Student: The target is a bacterial helix-turn-helix protein: MKKGGEPDIRERFGAAVRDRRESLHLTQEEFADRAGIHRTYLSDIERGTRNPSLINIERVATALDLKPSELFKRIEQG

The starting antibody Fv is: VH: QVQLVESGGGSVQPGRSLRLSCEASGFSITWYRMHWVRQPPGKGLEWVSSISSSGSVTAYADSVKGRFTISRDNARNSLYLQMNSLRLEDTAFYYCAKEKLGSSDSLMALDYWGQGTLVTVSS VL: QSVLTQPPSASGTPGQRVTISCSGSSSNFGSGYVYWYQQLPGTAPKLLIYRNDERPSGVPDRFSGSRSGTSASLAISGLRSEDEADYYCAADENPNSYRGVFGTGTKVTVL

Predicted complex (target, then binder):
Amino acid sequence: MKKGGEPDIRERFGAAVRDRRESLHLTQEEFADRAGIHRTYLSDIERGTRNPSLINIERVATALDLKPSELFKRIEQG
Amino acid sequence: QVQLVESGGGSVQPGRSLRLSCEASGFSITWYRMHWVRQPPGKGLEWVSSISSSGSVTAYADSVKGRFTISRDNARNSLYLQMNSLRLEDTAFYYCAKEKLGSSDSLMALDYWGQGTLVTVSS
Amino acid sequence: QSVLTQPPSASGTPGQRVTISCSGSSSNFGSGYVYWYQQLPGTAPKLLIYRNDERPSGVPDRFSGSRSGTSASLAISGLRSEDEADYYCAADENPNSYRGVFGTGTKVTVL
């Protein structure tokens, strides 16, 4: 399973971010406003096409009511 | 090789229940929103239900809401559809489908589909 | 339940260009994307076009998609006999509803 299709870390991060945002019933626009980031940048993060800066990782986590460590735990747990 | 295999279809009388399963191989469903789509024989596609990667958000077509329940078991790499109070109009092939990762602001990029399992509801 | 409207059929001779329309509403197309599926007889649907106009790996460039307002279009240039299939558009029902919708379907016949 793992060798044939494991998403890279940007893709896993984006999936975890999207899943958490949806669980909070936030649109991408509402989430972007909370995080202070542009919606298109958020869309790129969720798509897994952007390698976000450490500062933006913290902004994203905070906007999702998570510590960065909690967000990364979701990525590692799969 | 990515594969989705549906099972649990069959013939039942109206008012009865069936549980469909979809087992994935070649990838982990953990990261993906998963969908059920149905197609009555000789007719068009109808979206039925979706479930977010963690299972926290589910959605249903109006025609099945309150009767069908989507669920997933990420550890078993499996997706399920519990179909209660079945009706004649629920007769269809039921497909399990995987949403493409990276389709962040929309739902309908379904890049892998199973072969379908037939559910027939008749008296 | 919303629906995306497609013509029931379209036809052409080999080598021609065939165009299939898909009509939605502002809720389907305002902030979302249109997707297209090909379903060959007796098979599961296959994703043909995603995000209005992008092709997955393995889809020939003679398939193209476009979108304008509440309408979308799939074009098949250089029509071939293997293109004879049913074609469906798809989109989100509404922003943030988490529900999808398929078009009514178009049967393409190669004459």

Tutor: Every structure and change in binding discussed here is predicted rather than measured.

Student: Numbering the heavy chain (HC) and light chain (LC) each sequentially, the first trial is D to L at HC position 105, which rests against target Q28. Is that bad news for binding?

Tutor: Yes, predicted binding is far worse. No reliable bound arrangement emerges, but leucine may be a poor partner for that polar glutamine.

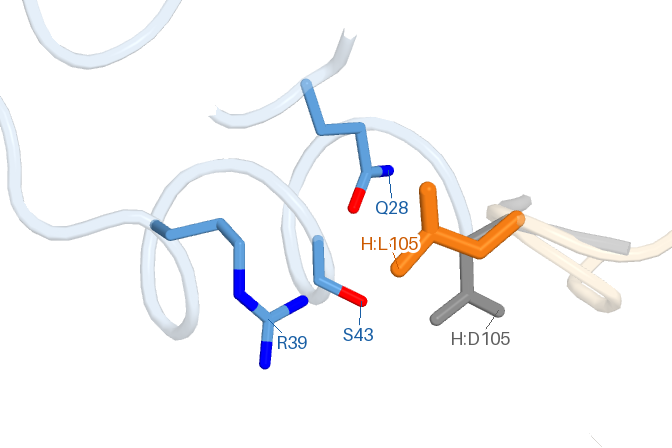
D to L at HC position 105 near target Q28, R39 and S43, with the old side chain gray, the new one orange and target residues blue. Each close-up shows one of several predicted models, with close polar atoms joined by dashes; the text follows the consensus of the predictions, so the two can differ.

Student: Would I regret ordering V to I at HC position 57 with G to S at HC position 102? The valine lies against target E22, and the glycine grazes target E46 and R47.

Tutor: Probably; modelled binding gets much worse, with no dependable placement. Both mutations add bulk and might crowd the interface, but neither can be singled out.

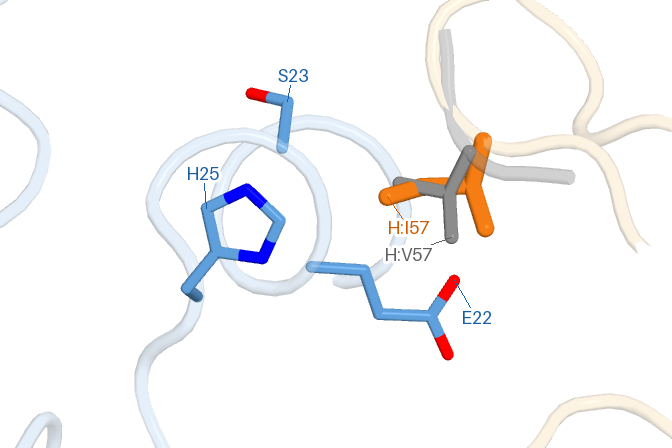
V to I at HC position 57, near target E22, S23 and H25.

Student: Which way, if any, does binding move with S to T at HC position 54 and S to R at HC position 56? HC S54 hydrogen-bonds to target D19 through backbone and side chain, while HC S56 brushes target D19 and S23.

Tutor: Sharply downward, in the prediction. The complex is uncertain, so I can only suggest that larger side chains disturb the bonding around target D19.

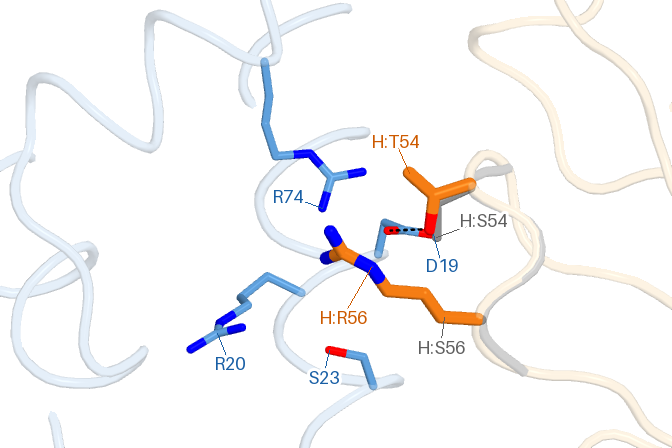
S to T at HC position 54 and S to R at HC position 56, near target D19, R20 and S23.

Student: Next come S to Y at HC position 53, which hydrogen-bonds to target D19, and again G to S at HC position 102, beside target E46 and R47. Is this variant worse than the start?

Tutor: Yes, it is predicted to be worse, and its contacts are unclear. The rigid ring may fit badly, or HC S102 may be responsible.

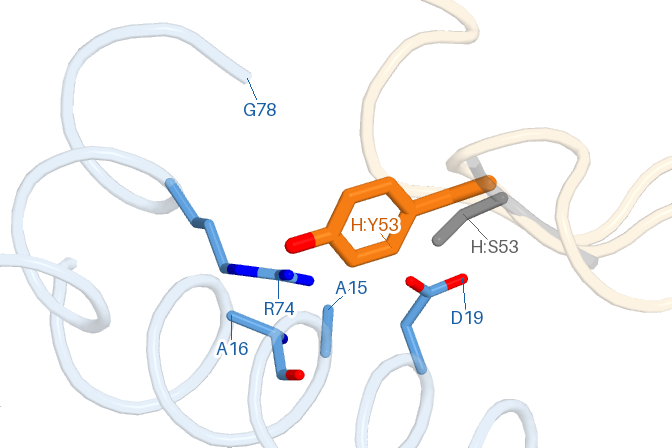
S to Y at HC position 53, near target A15, A16 and D19.

Student: True or false: S to M at HC position 53 alone, replacing that same partner of target D19, boosts affinity.

Tutor: True, predicted affinity goes up. Methionine lies against target A15, A16 and D19, while its backbone hydrogen-bonds to that aspartate. A flexible, nonpolar side chain probably suits the two alanines. This mutation is carried forward.

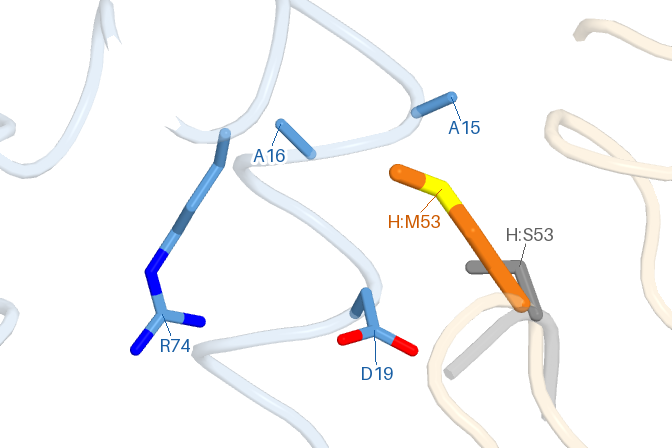
S to M at HC position 53, near target A15, A16 and D19.

Student: HC L101 contacts target P7 and E11. Is L to I at position 101 bad news?

Tutor: No, it's good news for computed binding, and it is kept. Isoleucine touches the same residues, while HC W31 picks up contact with target G78 and HC S104 loses a hydrogen bond to target S43. The different branching may fit better, though the contacts don't clearly explain the gain.

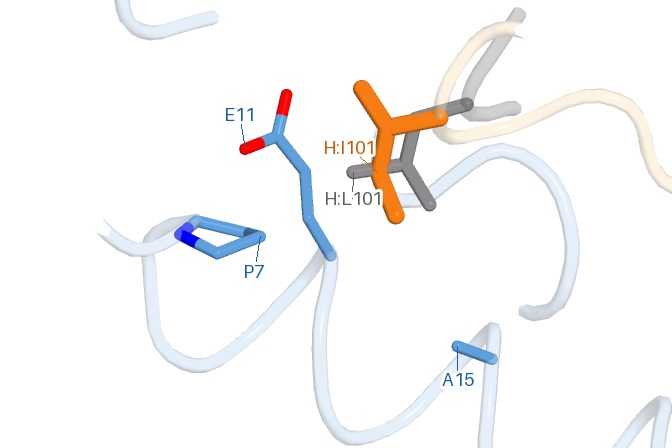
L to I at HC position 101, near target P7, E11 and A15.

Student: Would I regret T to G at HC position 30 with W to R at HC position 31? Both old residues touch target G78, and the tryptophan also covers target P7, R12 and I75.

Tutor: Probably; expected binding falls steeply. Glycine only skims target G78. Arginine still reaches target P7, R12 and G78 but misses I75, and brings positive charge near target R12. Lost packing and repulsion could both contribute.

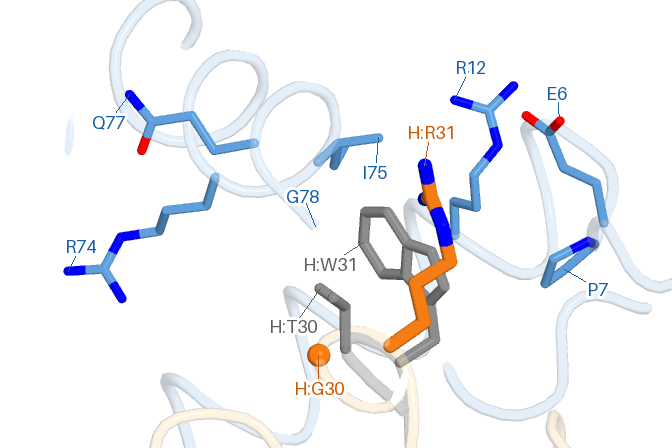
T to G at HC position 30 and W to R at HC position 31, near target P7, R12, I75 and G78.

Student: Where does binding go with F to R at HC position 27 and S to K at HC position 104? The phenylalanine grazes target G4. The serine hydrogen-bonds to target R18 and Q28 and leans on target E46 and R47.

Tutor: Far downward, as modelled. Arginine bonds to the backbone of target G5, but lysine hardly reaches target R18. HC D105 also loses target Q28, and HC S106 its bond to target R18. A long, positive side chain among target arginines may displace the loop, though its effect isn't isolated.

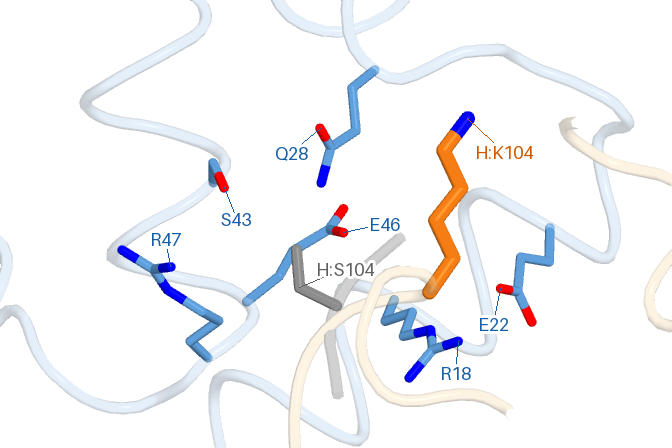
S to K at HC position 104, near target R18, Q28, E46 and R47.

Student: Is D to G at HC position 105, the residue against target Q28, worse than the best design so far?

Tutor: Yes, predicted binding is weaker. Glycine makes only glancing contact with target R18 and Q28, and HC S104 loses its backbone bond to target R18. Extra flexibility may loosen the loop.

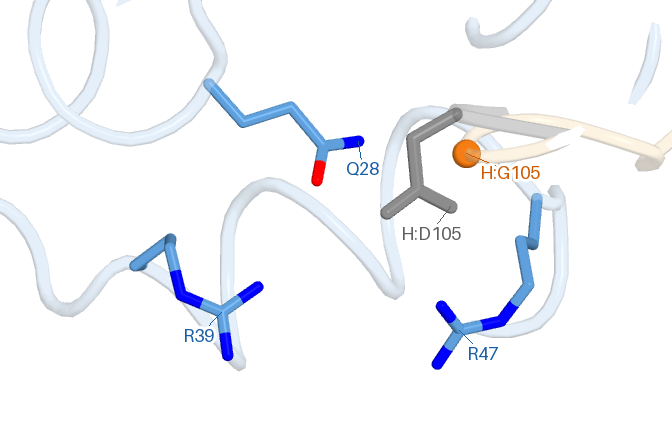
D to G at HC position 105, near target Q28, R39 and R47.

Student: True or false: S to K at HC position 52 with S to N at HC position 54 raises affinity. Both serines hydrogen-bond to target D19.

Tutor: False; computed affinity drops greatly, leaving no trustworthy picture of the complex. Lysine might seem to suit an aspartate, but this spot probably favors small, closely placed hydroxyls.

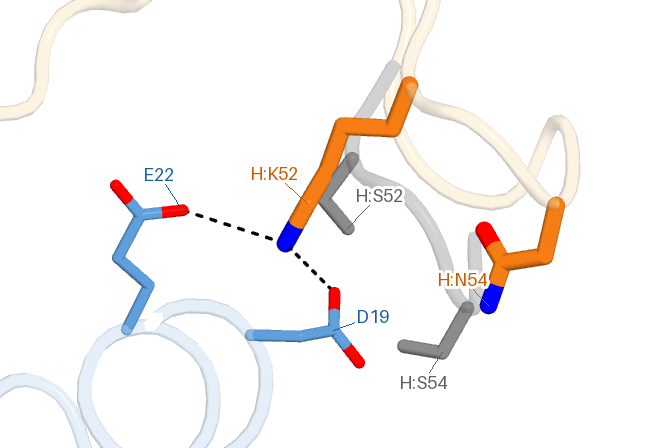
S to K at HC position 52 and S to N at HC position 54, near target D19 and E22.

Student: Is W to Q at HC position 31 bad news? That ring spans target P7, R12, I75 and G78.

Tutor: Yes, very bad news for predicted binding. Glutamine retains only target R12, although HC I101 gains contact with target A15. Since a neutral replacement also fares badly, the broad aromatic surface is probably what matters.

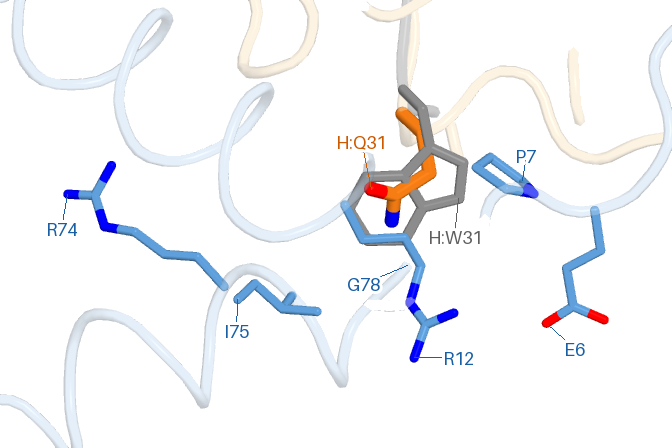
W to Q at HC position 31, near target P7, R12, I75 and G78.

Student: Would I regret ordering G to S at HC position 26 with L to I at HC position 107? The old residues just brush target G4 and R18, respectively.

Tutor: No, modelled binding improves, and both are kept. HC S26 forms a backbone-to-backbone hydrogen bond with target G4, HC I107 still only brushes target R18, and HC D105 loses its packing against target Q28. The new bond may help, but the credit belongs to the pair.

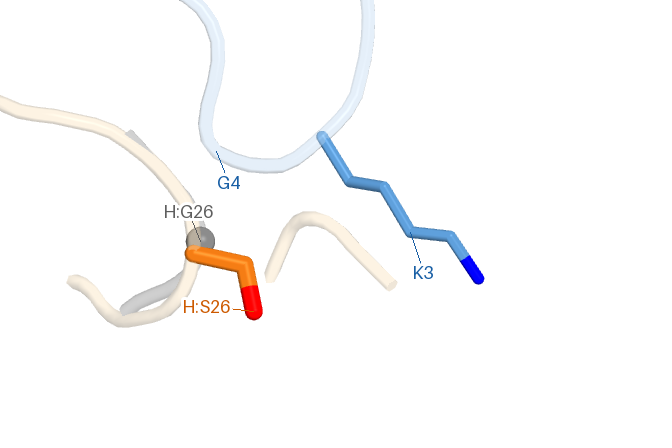
G to S at HC position 26, near target K3 and G4.

Student: The backbone of HC S106 hydrogen-bonds to target R18. In what direction, if any, does S to Q at position 106 move binding?

Tutor: Downward, by prediction. That bond survives, and HC F27 and Y32 gain contact with target M1, but the hydrogen bond from HC S104 to target E46 gives way to simple packing. The longer side chain may shift its neighbors.

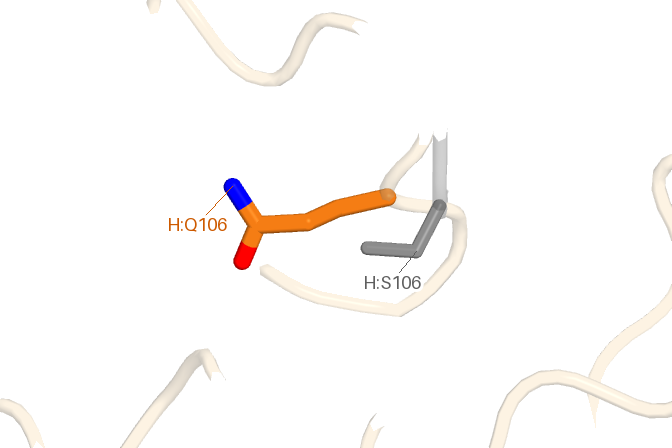
Close-up of S to Q at HC position 106.

Student: Take R to K at HC position 33 with R to L at LC position 51. HC R33 forms a salt bridge with target E22 near target R18, and LC R51 sits by the similarly charged target R47. Is this worse than the best design so far?

Tutor: Yes, it is computed to be worse. Lysine keeps the bridge and the nearby like charge, leucine makes no lasting contact, and HC D105 regains target Q28. These contacts don't explain the decline.

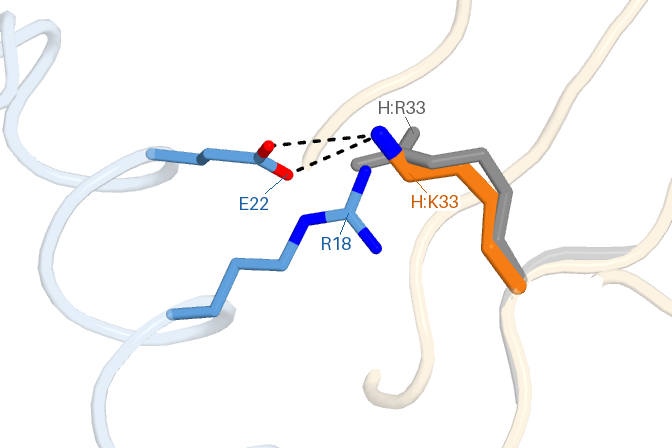
R to K at HC position 33, near target R18 and E22.

Student: True or false: Y to R at LC position 33, which lightly touches target R47, boosts affinity.

Tutor: False; predicted affinity stays about level. Arginine finds no consistent partner, suggesting this position contributes little. The mutation is not kept.

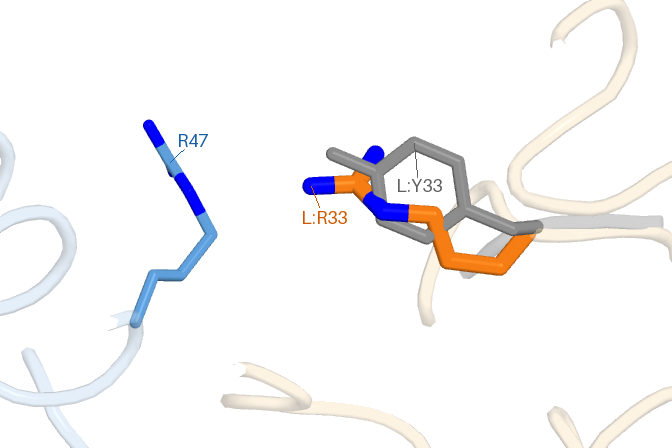
Y to R at LC position 33, near target R47.

Student: Which design is best overall?

Tutor: The one with four HC mutations: G to S at position 26, S to M at position 53, and L to I at positions 101 and 107. It is predicted to bind far better than the start, with a confidently modelled interface: VH: QVQLVESGGGSVQPGRSLRLSCEASSFSITWYRMHWVRQPPGKGLEWVSSISMSGSVTAYADSVKGRFTISRDNARNSLYLQMNSLRLEDTAFYYCAKEKIGSSDSIMALDYWGQGTLVTVSS VL: QSVLTQPPSASGTPGQRVTISCSGSSSNFGSGYVYWYQQLPGTAPKLLIYRNDERPSGVPDRFSGSRSGTSASLAISGLRSEDEADYYCAADENPNSYRGVFGTGTKVTVL

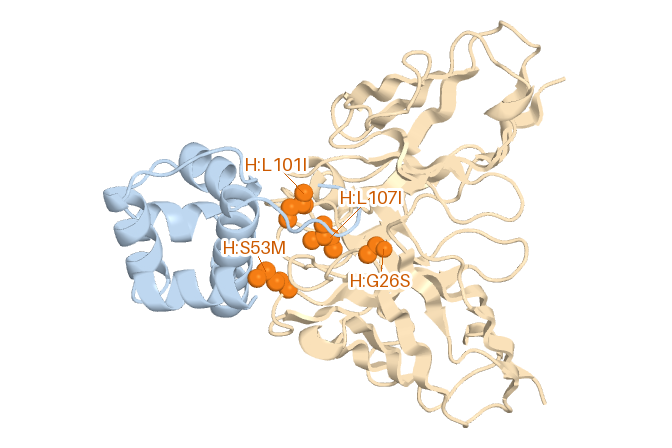
The final complex, with the target pale blue, the binder pale orange and side chains that differ from the start as orange spheres.

Student: What does this target want from a binder?

Tutor: The predictions favor an interface carried by the heavy chain. For packing, they favor a broad aromatic at HC 31 over target P7, R12 and I75, flexible methionine at HC 53 against target A15 and A16, and isoleucine at HC 101 beside target P7 and E11.

For polar contacts, they favor small serines at HC 52 and 54 for target D19, and at HC 104 and 106, whose backbones hold target R18. HC R33 and E99 supply opposite charges for target E22 and R18, respectively, and the backbone of HC S26 meets target G4.

They argue against removing the HC W31 ring, putting leucine or glycine at HC 105, or enlarging the serines at HC 52, 54, 104 and 106, though of those serines only the last is changed on its own.